Fitting a nanobody to an ACT domain-containing protein

How does a binder cover a surface where greasy side chains, charged groups and polar backbone lie side by side? Burying hydrocarbon generally pays, while taking water away from a charge has a cost. That was the problem posed by a patch of strands and loops on our target, an ACT domain-containing protein from Bacillota. Every structure and every verdict on binding here came from computation, and none from experiment.

The target sequence was: MFVNQIAVFLENSKGRLKECASVISNAGVDVVSMSIADTKDFGILRAITRDNAKAMKALKEAGFIVSSNDLIGALVEDRPGGLTEVLSTLDTAGIGIEYMYSFANIDAQNALILLKVDNEQLAIKVLKESGAKLVENKII

The starting nanobody was: DVQLQESGGGLVQAGGSLRLSCAASGSISSLNLVGWWRQAPGKEREFVARITRTGSTDLADSVKGRFTISIDSAENTLALQMNRLKPEDTAVYYCFAFDGDAYWGQGTQVTVSS

Structure prediction before any mutation:
């Protein structure tokens, strides 16, 4: 049902993203996907890695503020309307989406959508009832 | 989700002190980072102080020596002790938490009169 992501708090300074990526790479950890939410105050790097615990240890040792949290992982057909069906299901159930991101080409026919929502248990229920496939950490 | 609620703002004369508090809906000491940002009228929001779960603190240069950040585990609150206040400290002060996501309080007004 859930995919664990790491989240790195980046103070607003030049070169912090590159430094963060270098720490993960030097620890020998592959990054599967990443996204950055950037504001004038700070940034949050969100990443899925093949070994989040190792990445987090290396980042903490390098002085980064890092944590992890779980996101709903939904497989959608990689076609027009696939994402819209997921969004419509959540909207009909009155579930707010706090953020989402995706990466293409999980397999030949599907994209993985990662969702942070305001009601996770209801979201899982309604998505399953709609026929959506939900993933676990191990698939990534 | 983490809900944050500030208190303790108000009007104070220059040289005075205020203590801000922030209550969290869950255990504040379990959050990876908690802190204070502030926004003066017409300015960008700026960092003031933060404390990590392990107790590591950092403060903006403009407030070092005057402000102290702490967690009260018994009261489940984050505190900002502000001493020797200056008119330049006038701002809305926001409680902030980071734990996978960012969470903001509603803000509390601090006004320092000359």

Residues are numbered sequentially along each chain, without an antibody numbering scheme. Each candidate made one swap in the template, meaning the best design up to that point.

We began in the binder's CDR3 loop, with D to Y at position 99. The aspartate only grazed target S67. The predicted effect was neutral, and the template stayed. Tyrosine also just brushed S67, so its ring apparently found little to do. Polar contacts appeared elsewhere, including a salt bridge from binder D1 to target K116, without a net benefit.

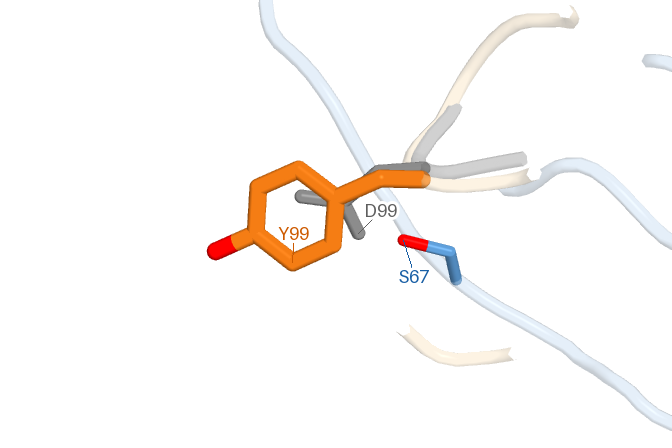
D to Y at position 99 near target S67, with the old side chain gray, the new one orange and target residues blue. These views use one predicted model apiece and draw its polar contacts as dashes; some don't hold up in repeat predictions, and the text doesn't count them.

Next door came F to L at position 98. This CDR3 phenylalanine lay against a hydrophobic cluster on the target: A7, F9, I44 and I65. The swap was expected to hurt badly. The candidate could not be placed on the target with confidence, so there were no new contacts to read. Perhaps leucine, though greasy, was too small to replace the broad ring.

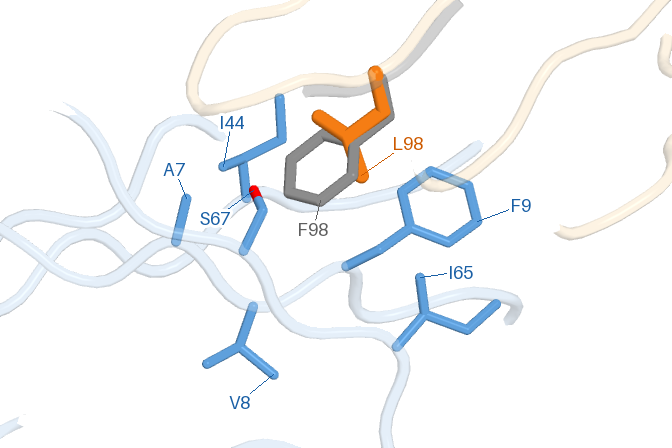
F to L at position 98, with target A7, F9, I44 and I65.

Another candidate changed F to R at position 96, where the CDR3 ring rested on target F9 and F42. This was computed to be strongly unfavorable. Arginine still touched both rings and even formed a salt bridge with target D41, but binder W104 lost its contact with F42. The cost of putting a charge among aromatic rings probably outweighed the new pairing.

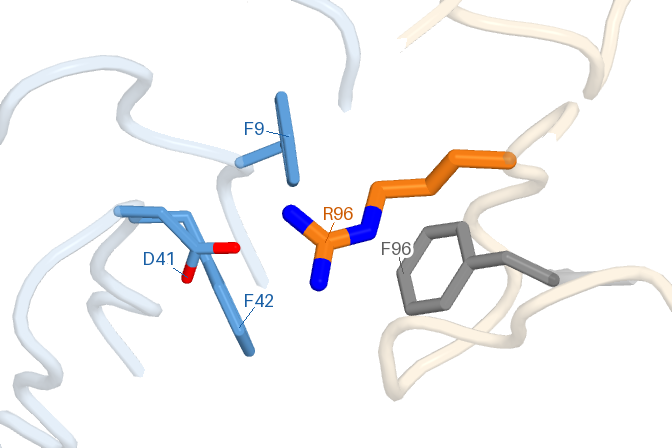
F to R at position 96, with target F9, D41 and F42.

Farther along CDR3 came A to F at position 102. Alanine's methyl group sat against target F42. The result was expected to be a much weaker binder. No reliable bound arrangement emerged, so it is only a guess that the larger side chain had no room.

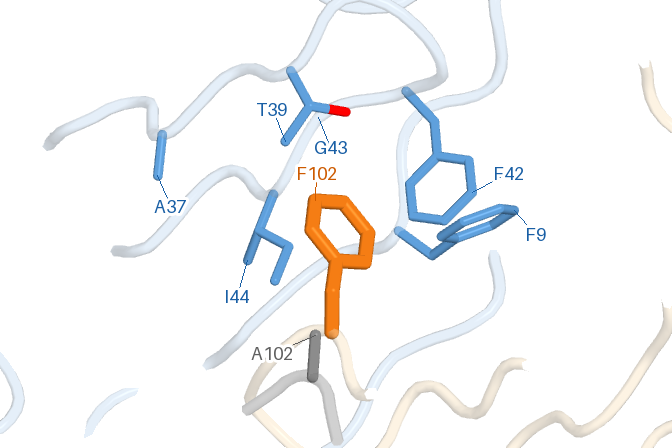
A to F at position 102, with target F9, F42 and I44.

We returned to the ring lying on target A7, F9, I44 and I65, with F to Y at position 98. The predicted effect was negative. Tyrosine kept F9, I44 and I65, but traded packing on A7 for a hydrogen bond to its backbone. In the binder's framework, W37 stopped packing against target F9, and R45 against target D41. Accommodating the hydroxyl may have shifted the surrounding fit.

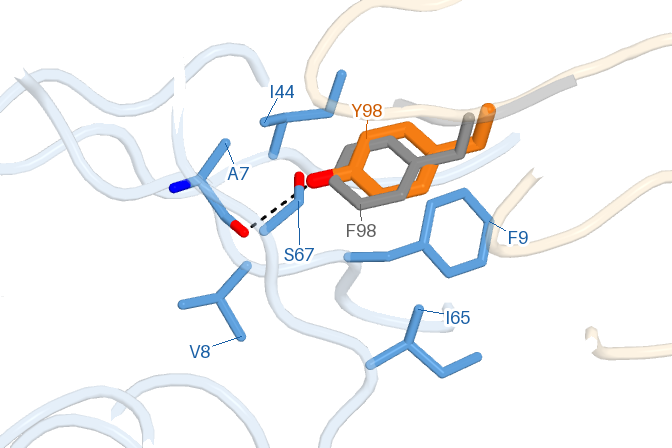
F to Y at position 98, with target A7, F9, I44 and I65.

Over in CDR2, the swap was D to K at position 58. The aspartate sat near target E11, another negative charge. This was expected to help, and the candidate became the template. Lysine made only glancing contact with target E11 and N12, with no salt bridge. The gain therefore most likely came from relieving repulsion.

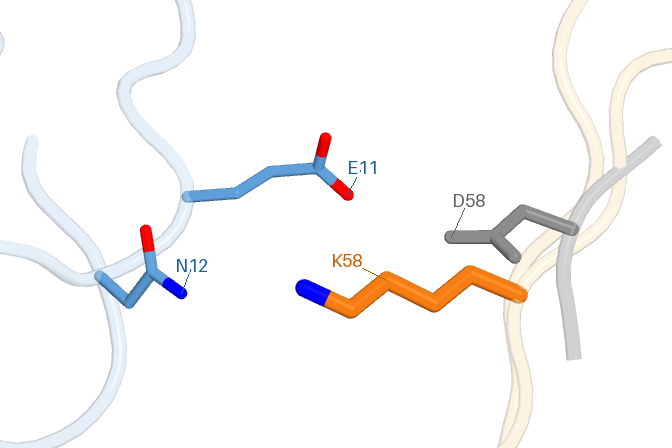
D to K at position 58, with target E11 and N12.

With K58 in place, we moved to CDR1 and L to K at position 33. Leucine leaned on target F9 and I65. The swap was computed to be very unfavorable, and it gave no trustworthy model of the complex. A charged amine was plausibly a poor partner for those nonpolar side chains.

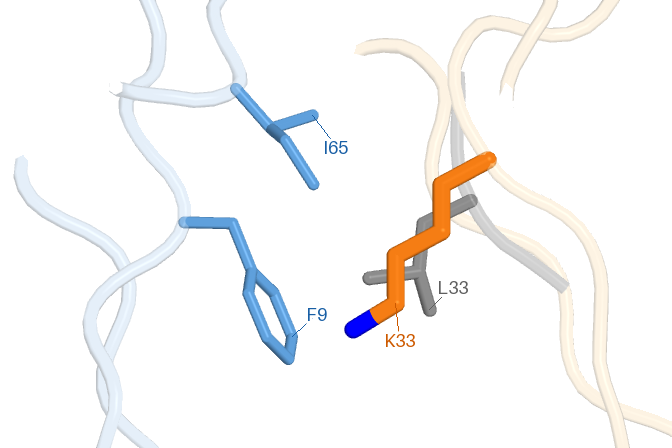
L to K at position 33, with target F9 and I65.

Beside it came N to D at position 32. The asparagine hydrogen-bonded to the backbone of target V66 and rested against S67. This candidate was expected to be a stronger binder, so D32 joined K58 in the template. Aspartate now hydrogen-bonded to S67, and CDR3 adjusted too. The backbone of binder D99 took over from G100 in bonding to S67, while binder D101 gained a hydrogen bond to target N69 and a salt bridge to K116. The benefit may have come from this wider rearrangement.

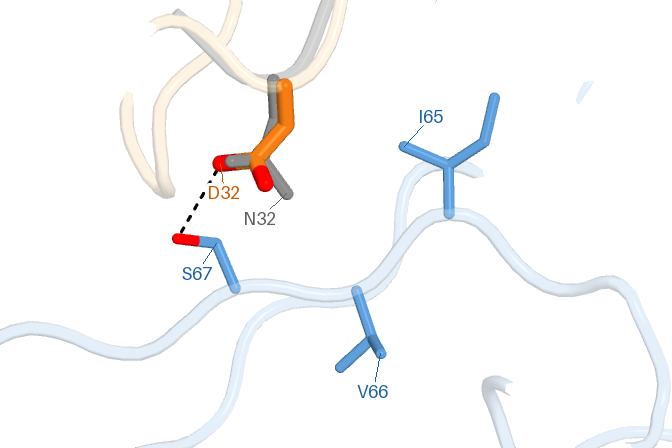
N to D at position 32, with target I65, V66 and S67.

Then came L to R at position 33, again replacing the leucine on target F9 and I65. The predicted effect was strongly negative. Arginine held on to F9 but lost I65, and the bridge from binder D101 to target K116 disappeared. Together with the lysine result, this suggested that the spot suited hydrocarbon much better than a long, positive side chain.

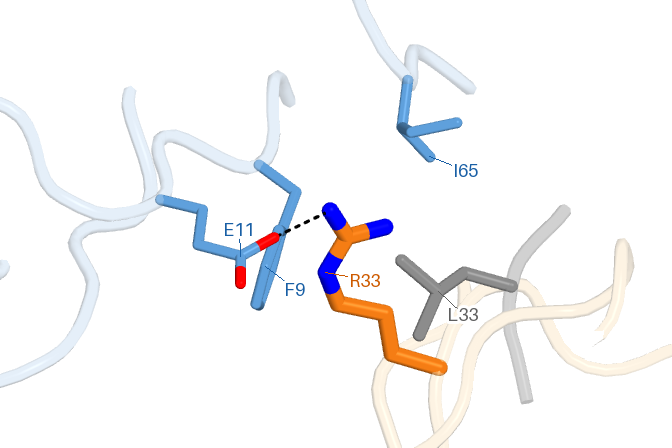
L to R at position 33, with target F9, E11 and I65.

Back in CDR3, F to H at position 98 put a different ring where phenylalanine met target A7, F9, I44 and I65. It was expected to hurt a great deal. Histidine reached F9 and I44 but missed A7 and I65, and a restored backbone bond from binder G100 to target S67 did not compensate. Leucine, tyrosine and histidine had each fallen short, which pointed to a need for a full-sized, wholly nonpolar ring.

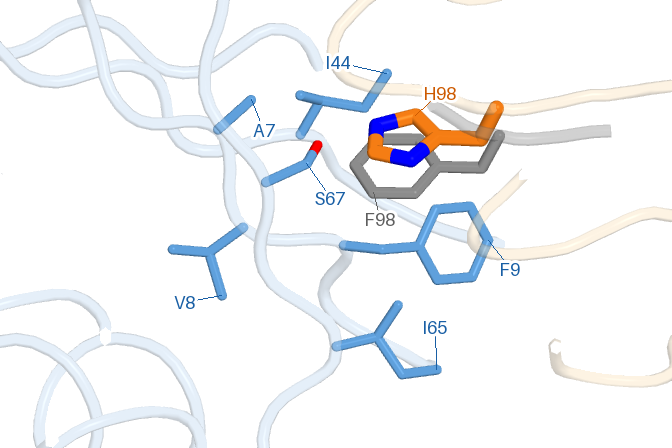
F to H at position 98, with target A7, F9, I44 and I65.

The next candidate carried D to L at position 99, whose backbone by now hydrogen-bonded to target S67. The swap was computed to be unfavorable. Leucine scarcely met S67, and that bond was gone. The backbone of binder G100 switched from target R46 to S67, and binder F98 picked up target V8. Since tyrosine had been tolerated here on an earlier template, the loss may have reflected disturbance of the newer loop arrangement more than any need for a negative charge.

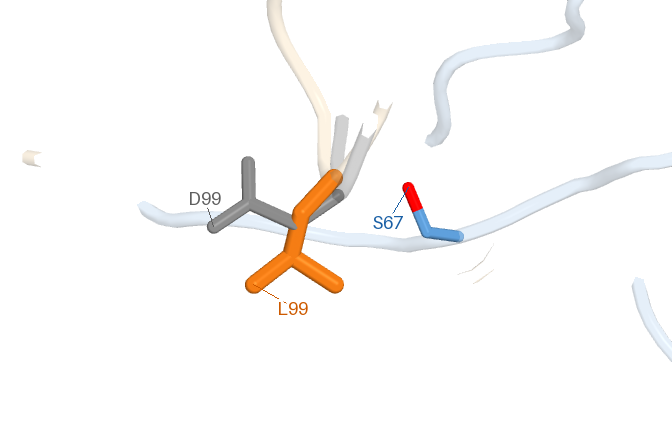
D to L at position 99, with target S67.

Two residues along came D to W at position 101. The aspartate formed salt bridges with target R46 and K116, and hydrogen bonds with target N69 and Y99. The predicted effect was large and positive, and W101 entered the template. Tryptophan lay against all of those residues and reached target L71 as well. Elsewhere, binder D1 gained a salt bridge to target K116, binder D99 a backbone bond to N69, and binder A102 contact with F42.

Why might a ring do better than salt bridges? Exposed ion pairs compete with water and often yield little. Arginine and lysine also offer flat or greasy surfaces, which a broad indole could plausibly cover along with the nearby leucine and tyrosine.

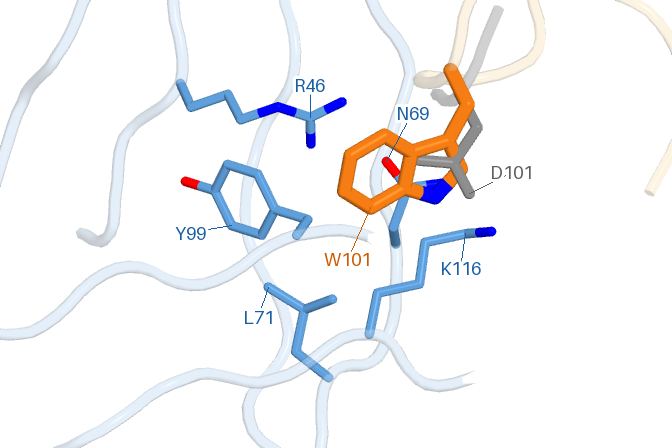
D to W at position 101, with target R46, N69, L71, Y99 and K116.

On that template came F to S at position 96, removing the ring that touched target F9 and F42. Predicted binding was essentially unchanged, and the template kept F96. Serine hardly reached F42, but binder W37 now packed against it, and binder K58 formed a salt bridge with target E11. Those gains may have covered the loss. The ring seemed dispensable here, suggesting that arginine's earlier trouble lay in its charge or length.

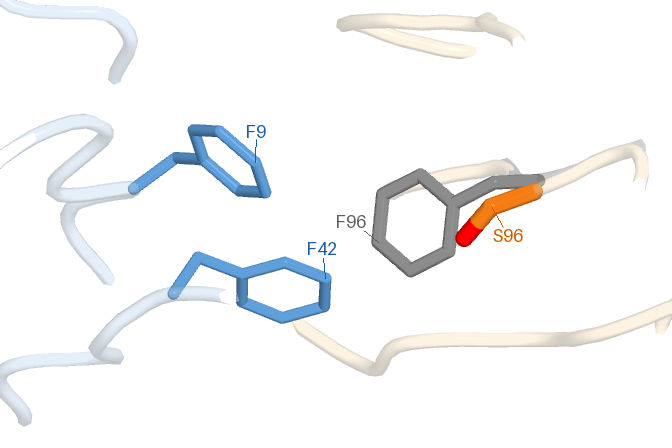
F to S at position 96, with target F9 and F42.

Another CDR3 swap was G to Q at position 100. Glycine hydrogen-bonded through its backbone to target R46. The candidate was expected to be a far weaker binder. Glutamine kept that bond, added a backbone bond to target S67, and touched S68 and N69. However, framework contacts shifted, and in CDR1, D32 lost its packing on target S67 and L33 on I65. The local gains seemed to come at the expense of the overall fit.

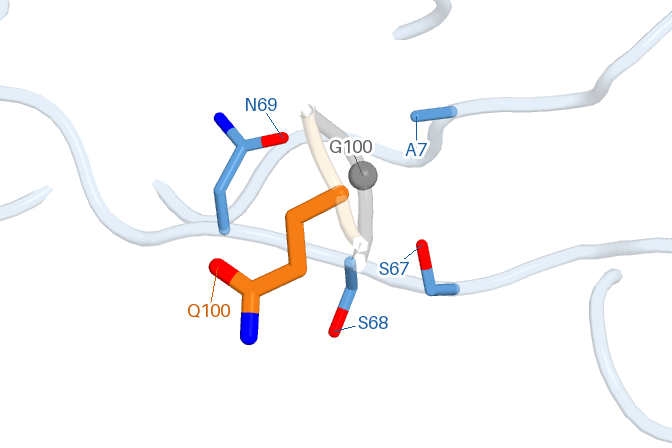
G to Q at position 100, with target A7, S67, S68 and N69.

G to F at position 100 replaced the same glycine, with its backbone bond to target R46. This too was expected to hurt, though less severely. Phenylalanine preserved the bond and spread across target Q5, I6, A7, S67, S68, N69 and L71. Yet binder D32 again lost its packing on S67, and binder D1 its bridge to target K116. Glycine's small size or backbone freedom probably let the neighboring loops settle together.

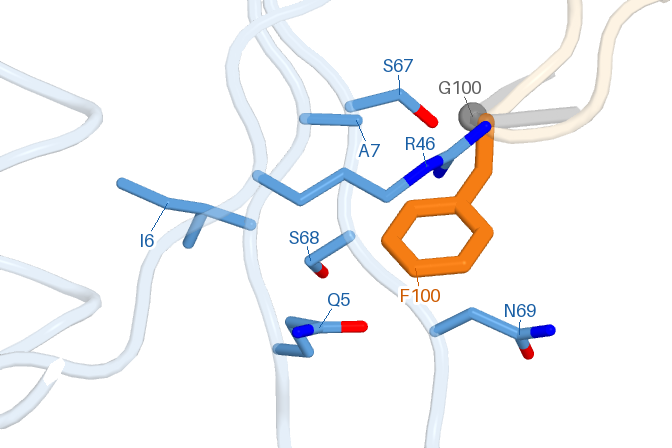
G to F at position 100, with target Q5, I6, A7, R46, S67, S68 and N69.

The best design overall carried N to D at position 32, D to K at position 58 and D to W at position 101. Its interface was modelled with confidence, and it was expected to be a much stronger binder than the starting nanobody.

Its sequence was: DVQLQESGGGLVQAGGSLRLSCAASGSISSLDLVGWWRQAPGKEREFVARITRTGSTKLADSVKGRFTISIDSAENTLALQMNRLKPEDTAVYYCFAFDGWAYWGQGTQVTVSS

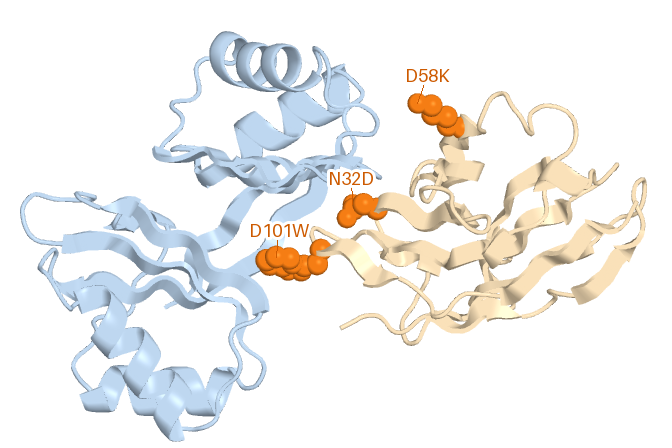
The whole final complex, with the target pale blue, the binder pale orange and the side chains that differ from the start as orange spheres.

So what did this target want from a binder? The predictions favored a nonpolar center, with phenylalanine at binder position 98 on target A7, F9, I44 and I65, and leucine at 33 on F9 and I65. They favored tryptophan at 101, spanning the target surface around R46, L71, Y99 and K116. Around these, they preferred aspartate at 32, bonded to target S67, and lysine over aspartate at 58, near target E11. Binder positions 100 and 102 did best kept small, as glycine and alanine, while 96 accepted phenylalanine or serine. The predictions argued against positive charge at 33 or 96, a smaller or more polar residue at 98, leucine at 99, and bulk that gained local contacts while loosening the rest of the interface.